Student: A phenylalanine on a loop of our target, beta-hydroxyacyl-ACP dehydratase from Pseudomonadota, sits surrounded by side chains of a 71-residue minibinder.

The target's sequence is: MHPILLPVAVDHPAFAGHFPGTPIVPGVVLLDEALHAIAAARGLSLRGCLLNSVKFLHPVTPGVAVSVVHEAMPNGSIRFDILADTRKIASGSVFLPDAS

The starting binder's sequence is: SNFRFIFYITPKIRIELTSENNSDKLVKKAAREIVKEIVKQAGLEGISKENFQLAFEVMYKGLKDFIKKFA

This is the structural model for those sequences.
Amino acid sequence: MHPILLPVAVDHPAFAGHFPGTPIVPGVVLLDEALHAIAAARGLSLRGCLLNSVKFLHPVTPGVAVSVVHEAMPNGSIRFDILADTRKIASGSVFLPDAS
Amino acid sequence: SNFRFIFYITPKIRIELTSENNSDKLVKKAAREIVKEIVKQAGLEGISKENFQLAFEVMYKGLKDFIKKFA
């Protein structure tokens, strides 16, 4: 699927203290936005999410545009990369079961 | 609802958080290891103990809030 731009605010309150003088977007903020974007694009729920192999590969500063690319795998999981331009910032896979 | 989060913080450090095993101690360990890895990636190894603690508190709260969304 096409890359989805992630809405990470430059003034997000999580940036204070992470790190003073060298602001870096916390990886969990990126992951949260990516999972919501994937679920919305695929019409799926995040309930019962199984998140595997999450890796934080490269720091990104506030204001840098980030996007998620995601691909359904034969085993029913969704492989994703979070990107700044062509650079992988984080990666992982997620299984989003249907709501019961 | 049930959840399972598997973080490969480095190739040698794997942390698994589940509905059944997400004690405060385990979440703190995950937050600490993530912050240590980002410090290394960002070239911030000279960071003060005080600034490391602040970054740890941000990551710990972020992980708790993240888990809460899926609990």

How do they fit together?

Tutor: That residue is the target's F19, contacted by both binder helices and the loop between them. The binder's first strand pairs with the target's strand around L51 to V54, and its second helix lies against the target's V28, L31, D32 and L35. Every structure and outcome here comes from computation, with no laboratory measurement behind it.

Student: What does the first step, F66L, do?

Tutor: Predicted binding is about unchanged. In the binder's second helix, F66 rests against the target's L31, D32, L35 and L51. Leucine keeps only D32, while binder V58 picks up target P26. A smaller hydrophobic side chain seems adequate here, and the starting design remains the current lead.

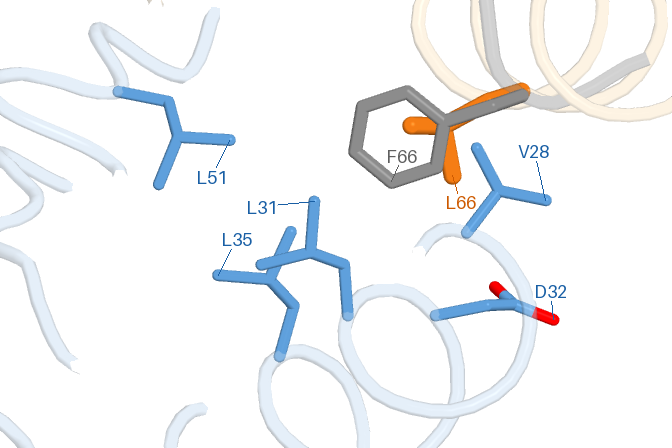
F66L beside target V28, L31, D32, L35 and L51, with the old side chain gray, the new one orange and target residues blue. Only one of the repeated predictions is pictured each time, with dashes for its possible hydrogen bonds; the text counts only contacts that most of the models share.

Student: And V58Y+F66R?

Tutor: That pair is predicted to weaken binding and is dropped. Binder V58 had fitted against target A14, G17 and H18, and F66 against a largely hydrophobic patch. The variant cannot be placed reliably, so its contacts are unknown. Tyrosine may crowd its site, or arginine's charge may suit the leucines poorly, but this step cannot separate the two.

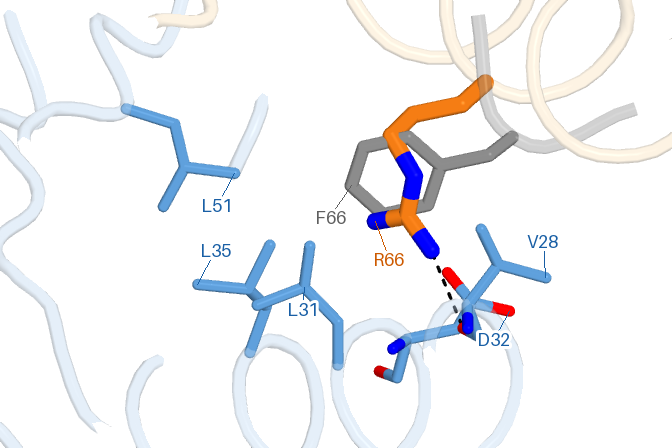
F66R with target V28, L31, D32, L35 and L51.

Student: How does Y8S+V39F fare?

Tutor: It comes out level in predicted binding, so neither substitution is kept. On the binder's strand, serine retains Y8's backbone hydrogen bond to target V54 and its contact with K55, but lets go of S53. In the first helix, F39 adds target I24 to its F19 contact, while binder V35 and I38 lose F19. The packing appears to be rearranged without net benefit.

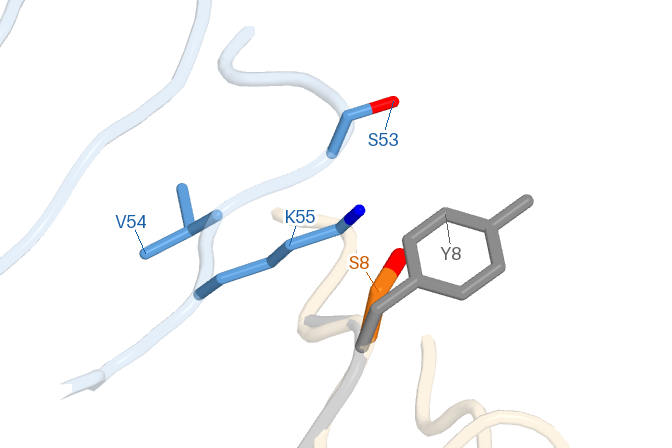
Y8S alongside target S53, V54 and K55.

Student: What about F66A+F70S?

Tutor: A large predicted loss, and the pair is set aside. These binder rings had covered the target's L31, L35, L46, C49 and L51 between them. No dependable arrangement emerges for the variant, but alanine and serine are probably too small to cover that hydrophobic surface. Neither substitution can be blamed individually.

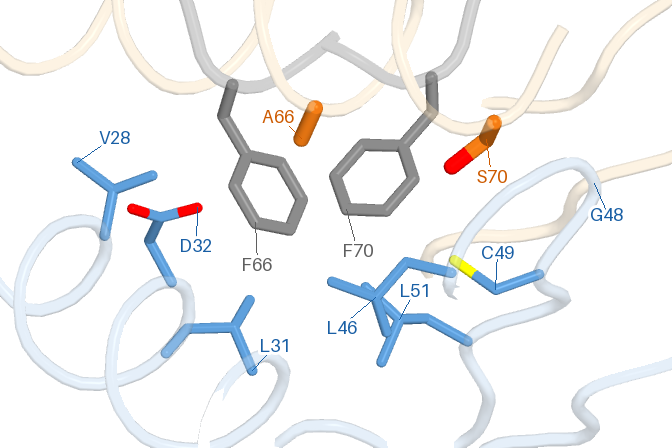
F66A+F70S with target V28, L31, D32, L46, G48, C49 and L51.

Student: What happens with F5I?

Tutor: It is predicted to strengthen binding and becomes the current lead. On the binder's strand, F5 touched target C49 and L51. Isoleucine touches only L51, and binder F7 loses target L31, so the contacts do not explain the gain. One possibility is that isoleucine, being branched near the backbone, favors the strand shape needed for pairing.

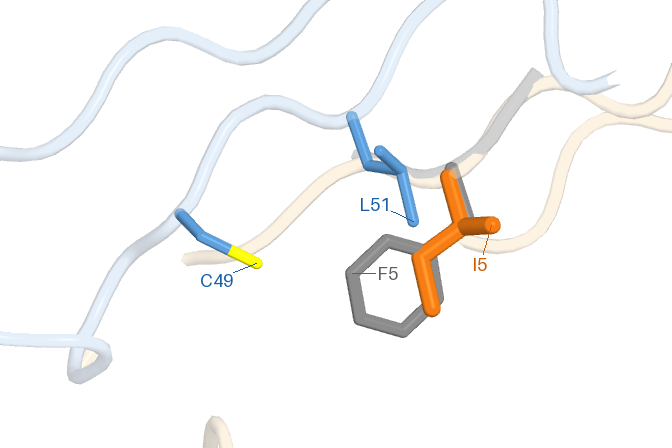
F5I next to target C49 and L51.

Student: And Y8D on top of that?

Tutor: This brings a predicted gain and joins F5I in the current lead. Aspartate gives up tyrosine's packing against target S53, keeps the backbone bond to V54, and forms a salt bridge with K55. Pairing with that lysine's positive charge is the likely benefit. Uncharged serine brought no gain here, although it came with another substitution.

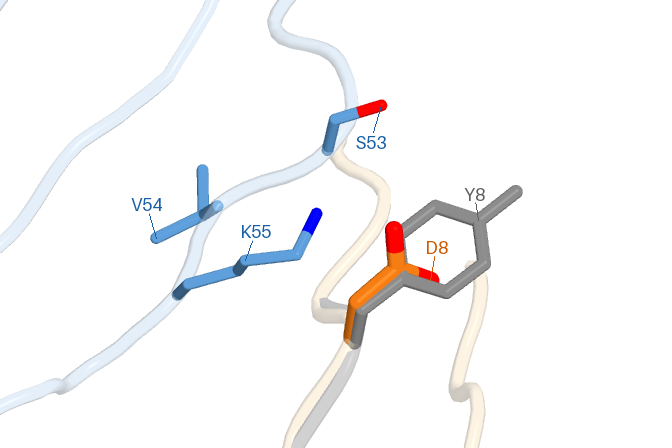
Y8D alongside target S53, V54 and K55.

Student: What does L44K do?

Tutor: Binding is predicted to weaken, so leucine stays. From the loop between the binder's helices, L44 lies against target F19 and T22. Lysine still touches T22 and hydrogen-bonds to it, but leaves F19, and binder A55 loses target H18. The new polar bond apparently cannot repay the lost packing against the ring.

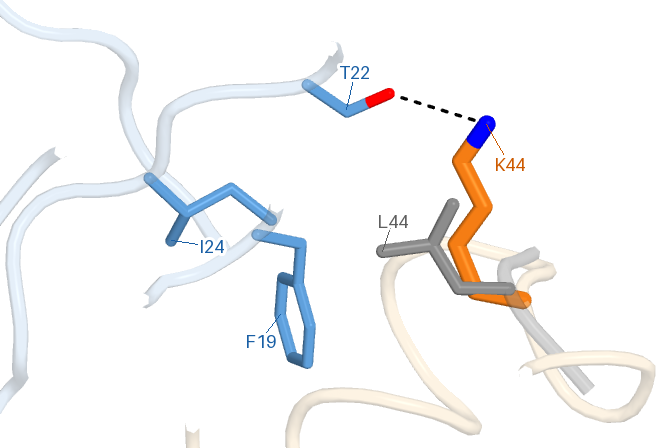
L44K near target F19, T22 and I24.

Student: How about I6Q?

Tutor: The prediction hardly moves, and the current lead stands. Binder I6 makes backbone hydrogen bonds with target L51, S53 and V54, and glutamine preserves them, losing only the packing against N52. This strand position seems to work mainly through its backbone.

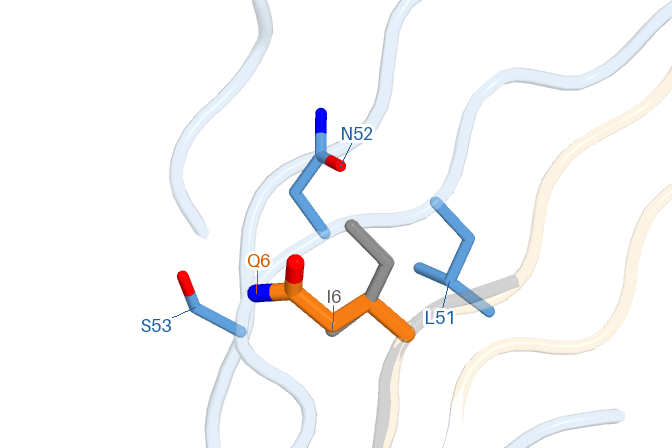
I6Q with target L51, N52 and S53.

Student: What comes of F3W+I38E?

Tutor: A large predicted gain, and both substitutions enter the current lead. In the binder's first helix, I38 lay against target F19 and I24. Glutamate keeps F19 and makes hydrogen bonds to target H18 and the backbone of G27. Near the binder's N-terminus, F3 only grazed target G48, C49 and L50, whereas tryptophan settles against G48. Binder Q41 also shifts from target P59 to L57. The glutamate plausibly satisfies polar groups that isoleucine could not, but the substitutions arrive together, so the credit belongs to the pair.

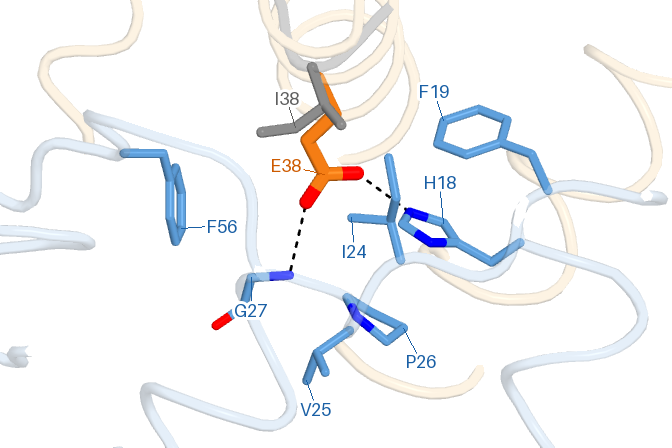
I38E among target H18, F19, I24, V25, P26, G27 and F56.

Student: What does F66L do in this background?

Tutor: Again there is no appreciable predicted change, and F66 is retained. Leucine holds on to target L31 and D32 while giving up the ring's contacts with V28, L35 and L51. Getting this result in both backgrounds suggests that the ring's full reach is dispensable.

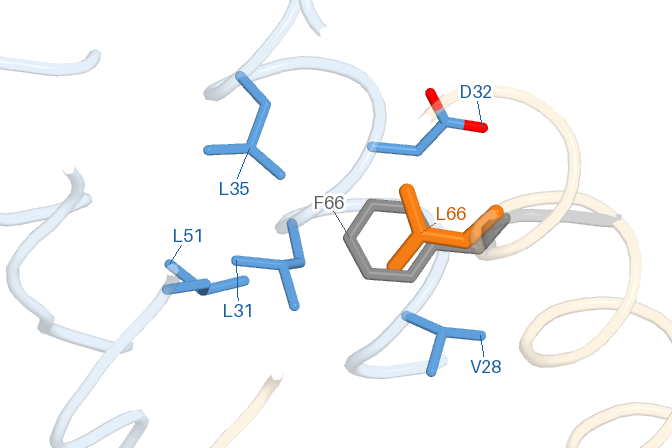
F66L with target V28, L31, D32, L35 and L51.

Student: And I47W?

Tutor: That step gives a predicted loss and is not kept. In the binder's loop, I47 touches target F19. Tryptophan touches both F19 and P20, and binder Q41 regains target P59. The added contacts do not account for the loss, though the bulky ring may be awkward for the loop to accommodate.

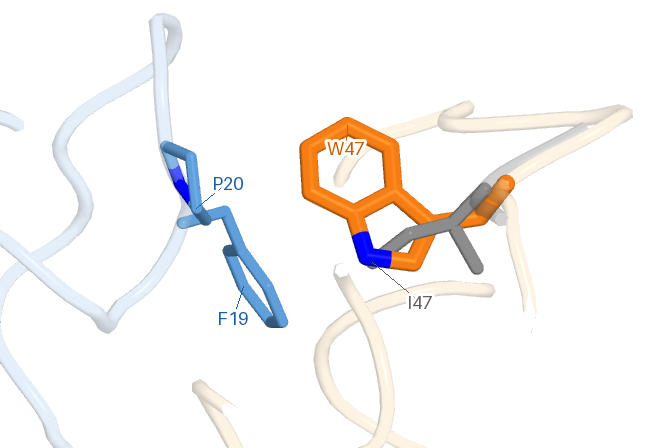
I47W beside target F19 and P20.

Student: What is the effect of F7I?

Tutor: It is essentially neutral for predicted binding, so F7 stays. Either side chain reaches from the binder's strand to target V54 and F56, although with isoleucine binder Q41 loses target L57. Hydrophobic packing here does not appear to require an aromatic ring.

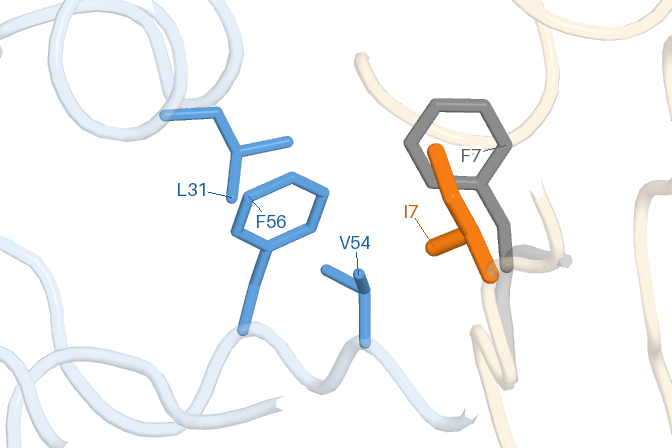
F7I with target L31, V54 and F56.

Student: How does R4K+A71Q compare?

Tutor: Predicted binding stays much the same, and so the current lead is unchanged. Lysine keeps binder R4's backbone bonds to target C49 and L51 but loses its hydrogen bond to N52. At the binder's C-terminus, alanine and glutamine alike only brush target R47. New contacts from binder Q41 and A42, to target P59 and I24 respectively, bring no evident benefit.

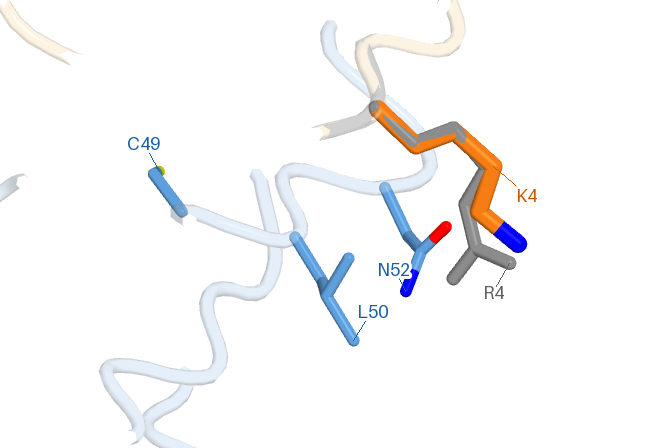
R4K near target C49, L50 and N52.

Student: What about L44D?

Tutor: It is predicted to weaken binding and is discarded. Aspartate scarcely reaches target F19 and T22, where leucine sat against both, and binder V58 loses target H18. With both a positive and a negative residue faring worse, the likely need here is hydrophobic contact with F19.

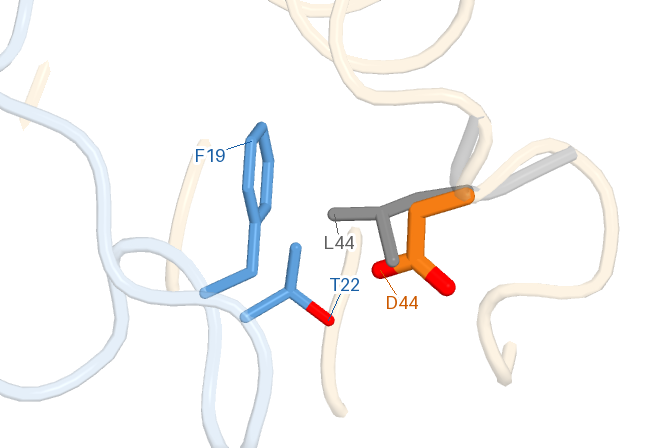
L44D beside target F19 and T22.

Student: And I34Y?

Tutor: The result is a large predicted loss, so I34 remains. From the binder's first helix, either residue contacts target F56. With tyrosine, however, binder F7 loses F56 and binder Q41 loses target L57. The larger side chain may disturb its neighbors where the binder's helix and strand meet the target together.

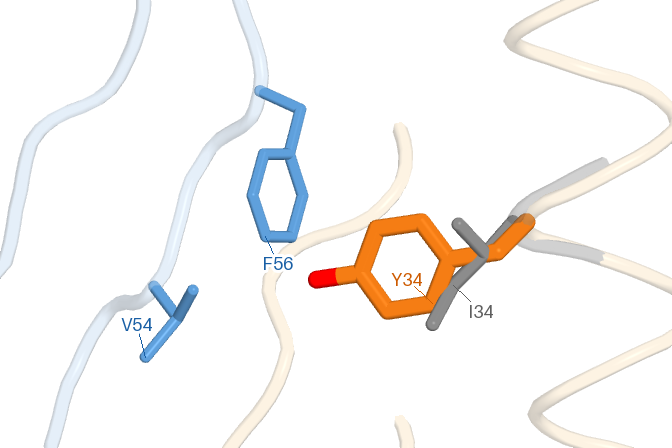
I34Y with target V54 and F56.

Student: What does R4K do by itself?

Tutor: It makes no real difference to predicted binding, and arginine is retained. The backbone bonds to target C49 and L51 persist while the hydrogen bond to N52 disappears, which suggests that this bond contributes little.

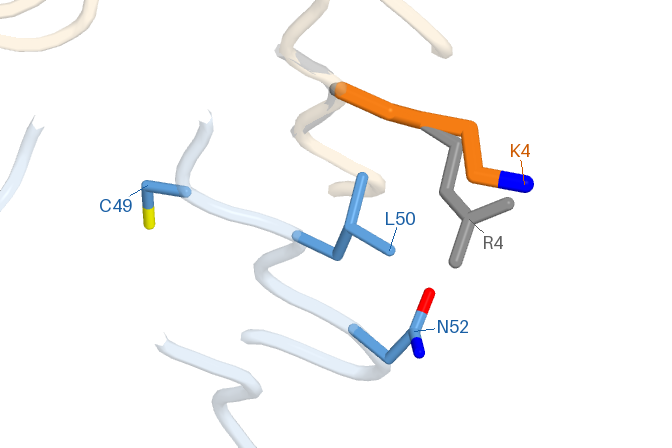
R4K alongside target C49, L50 and N52.

Student: And I6H?

Tutor: Predicted binding holds steady, leaving the current lead in place. Like glutamine, histidine loses the packing against target N52 but maintains the backbone bonds to L51, S53 and V54. This supports the idea that strand pairing matters more here than the side chain.

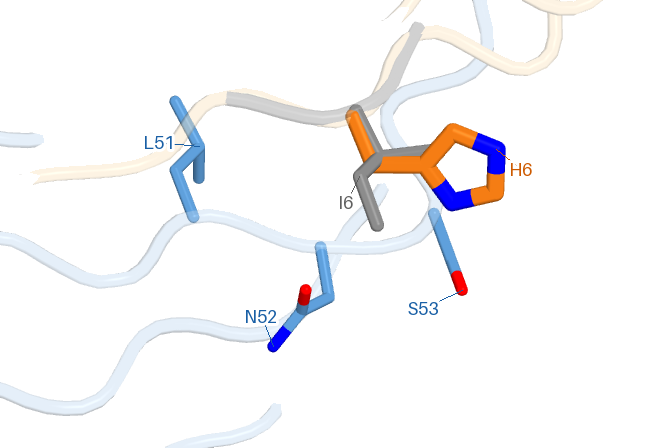
I6H with target L51, N52 and S53.

Student: Which design ranks best overall?

Tutor: The one carrying F3W+F5I+Y8D+I38E. It shows a large predicted gain over the start, and its interface is modelled with confidence.

Its sequence is: SNWRIIFDITPKIRIELTSENNSDKLVKKAAREIVKEEVKQAGLEGISKENFQLAFEVMYKGLKDFIKKFA

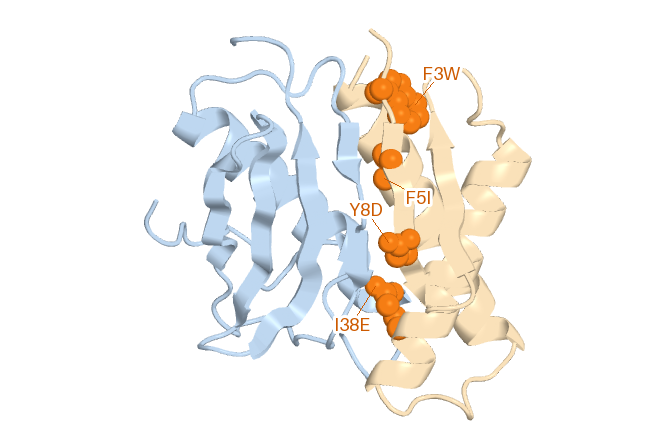
The whole final complex, with the target pale blue, the binder pale orange and the side chains of F3W+F5I+Y8D+I38E as orange spheres.

Student: So what does this target want from a binder?

Tutor: The predictions favor a binder strand that pairs with the target's backbone from C49 to V54. Binder positions 4 and 6 tolerate the alternatives tried, position 5 does better with isoleucine than phenylalanine, and position 7 accepts either. At position 8, they favor aspartate facing the target's K55.

Around the target's F19, they favor aliphatic side chains such as binder L44 and I47. They also favor glutamate at binder position 38, reaching target H18 and the G27 backbone, together with tryptophan at position 3 against target G48. On the binder's second helix, positions 66 and 70 are best kept hydrophobic over the target's leucine-rich patch, with leucine sufficient at 66.

The substitutions to avoid are those that put a charge at binder position 44, or a bulky aromatic at 34 or 47, along with V58Y+F66R and the shrinking of 66 and 70 together.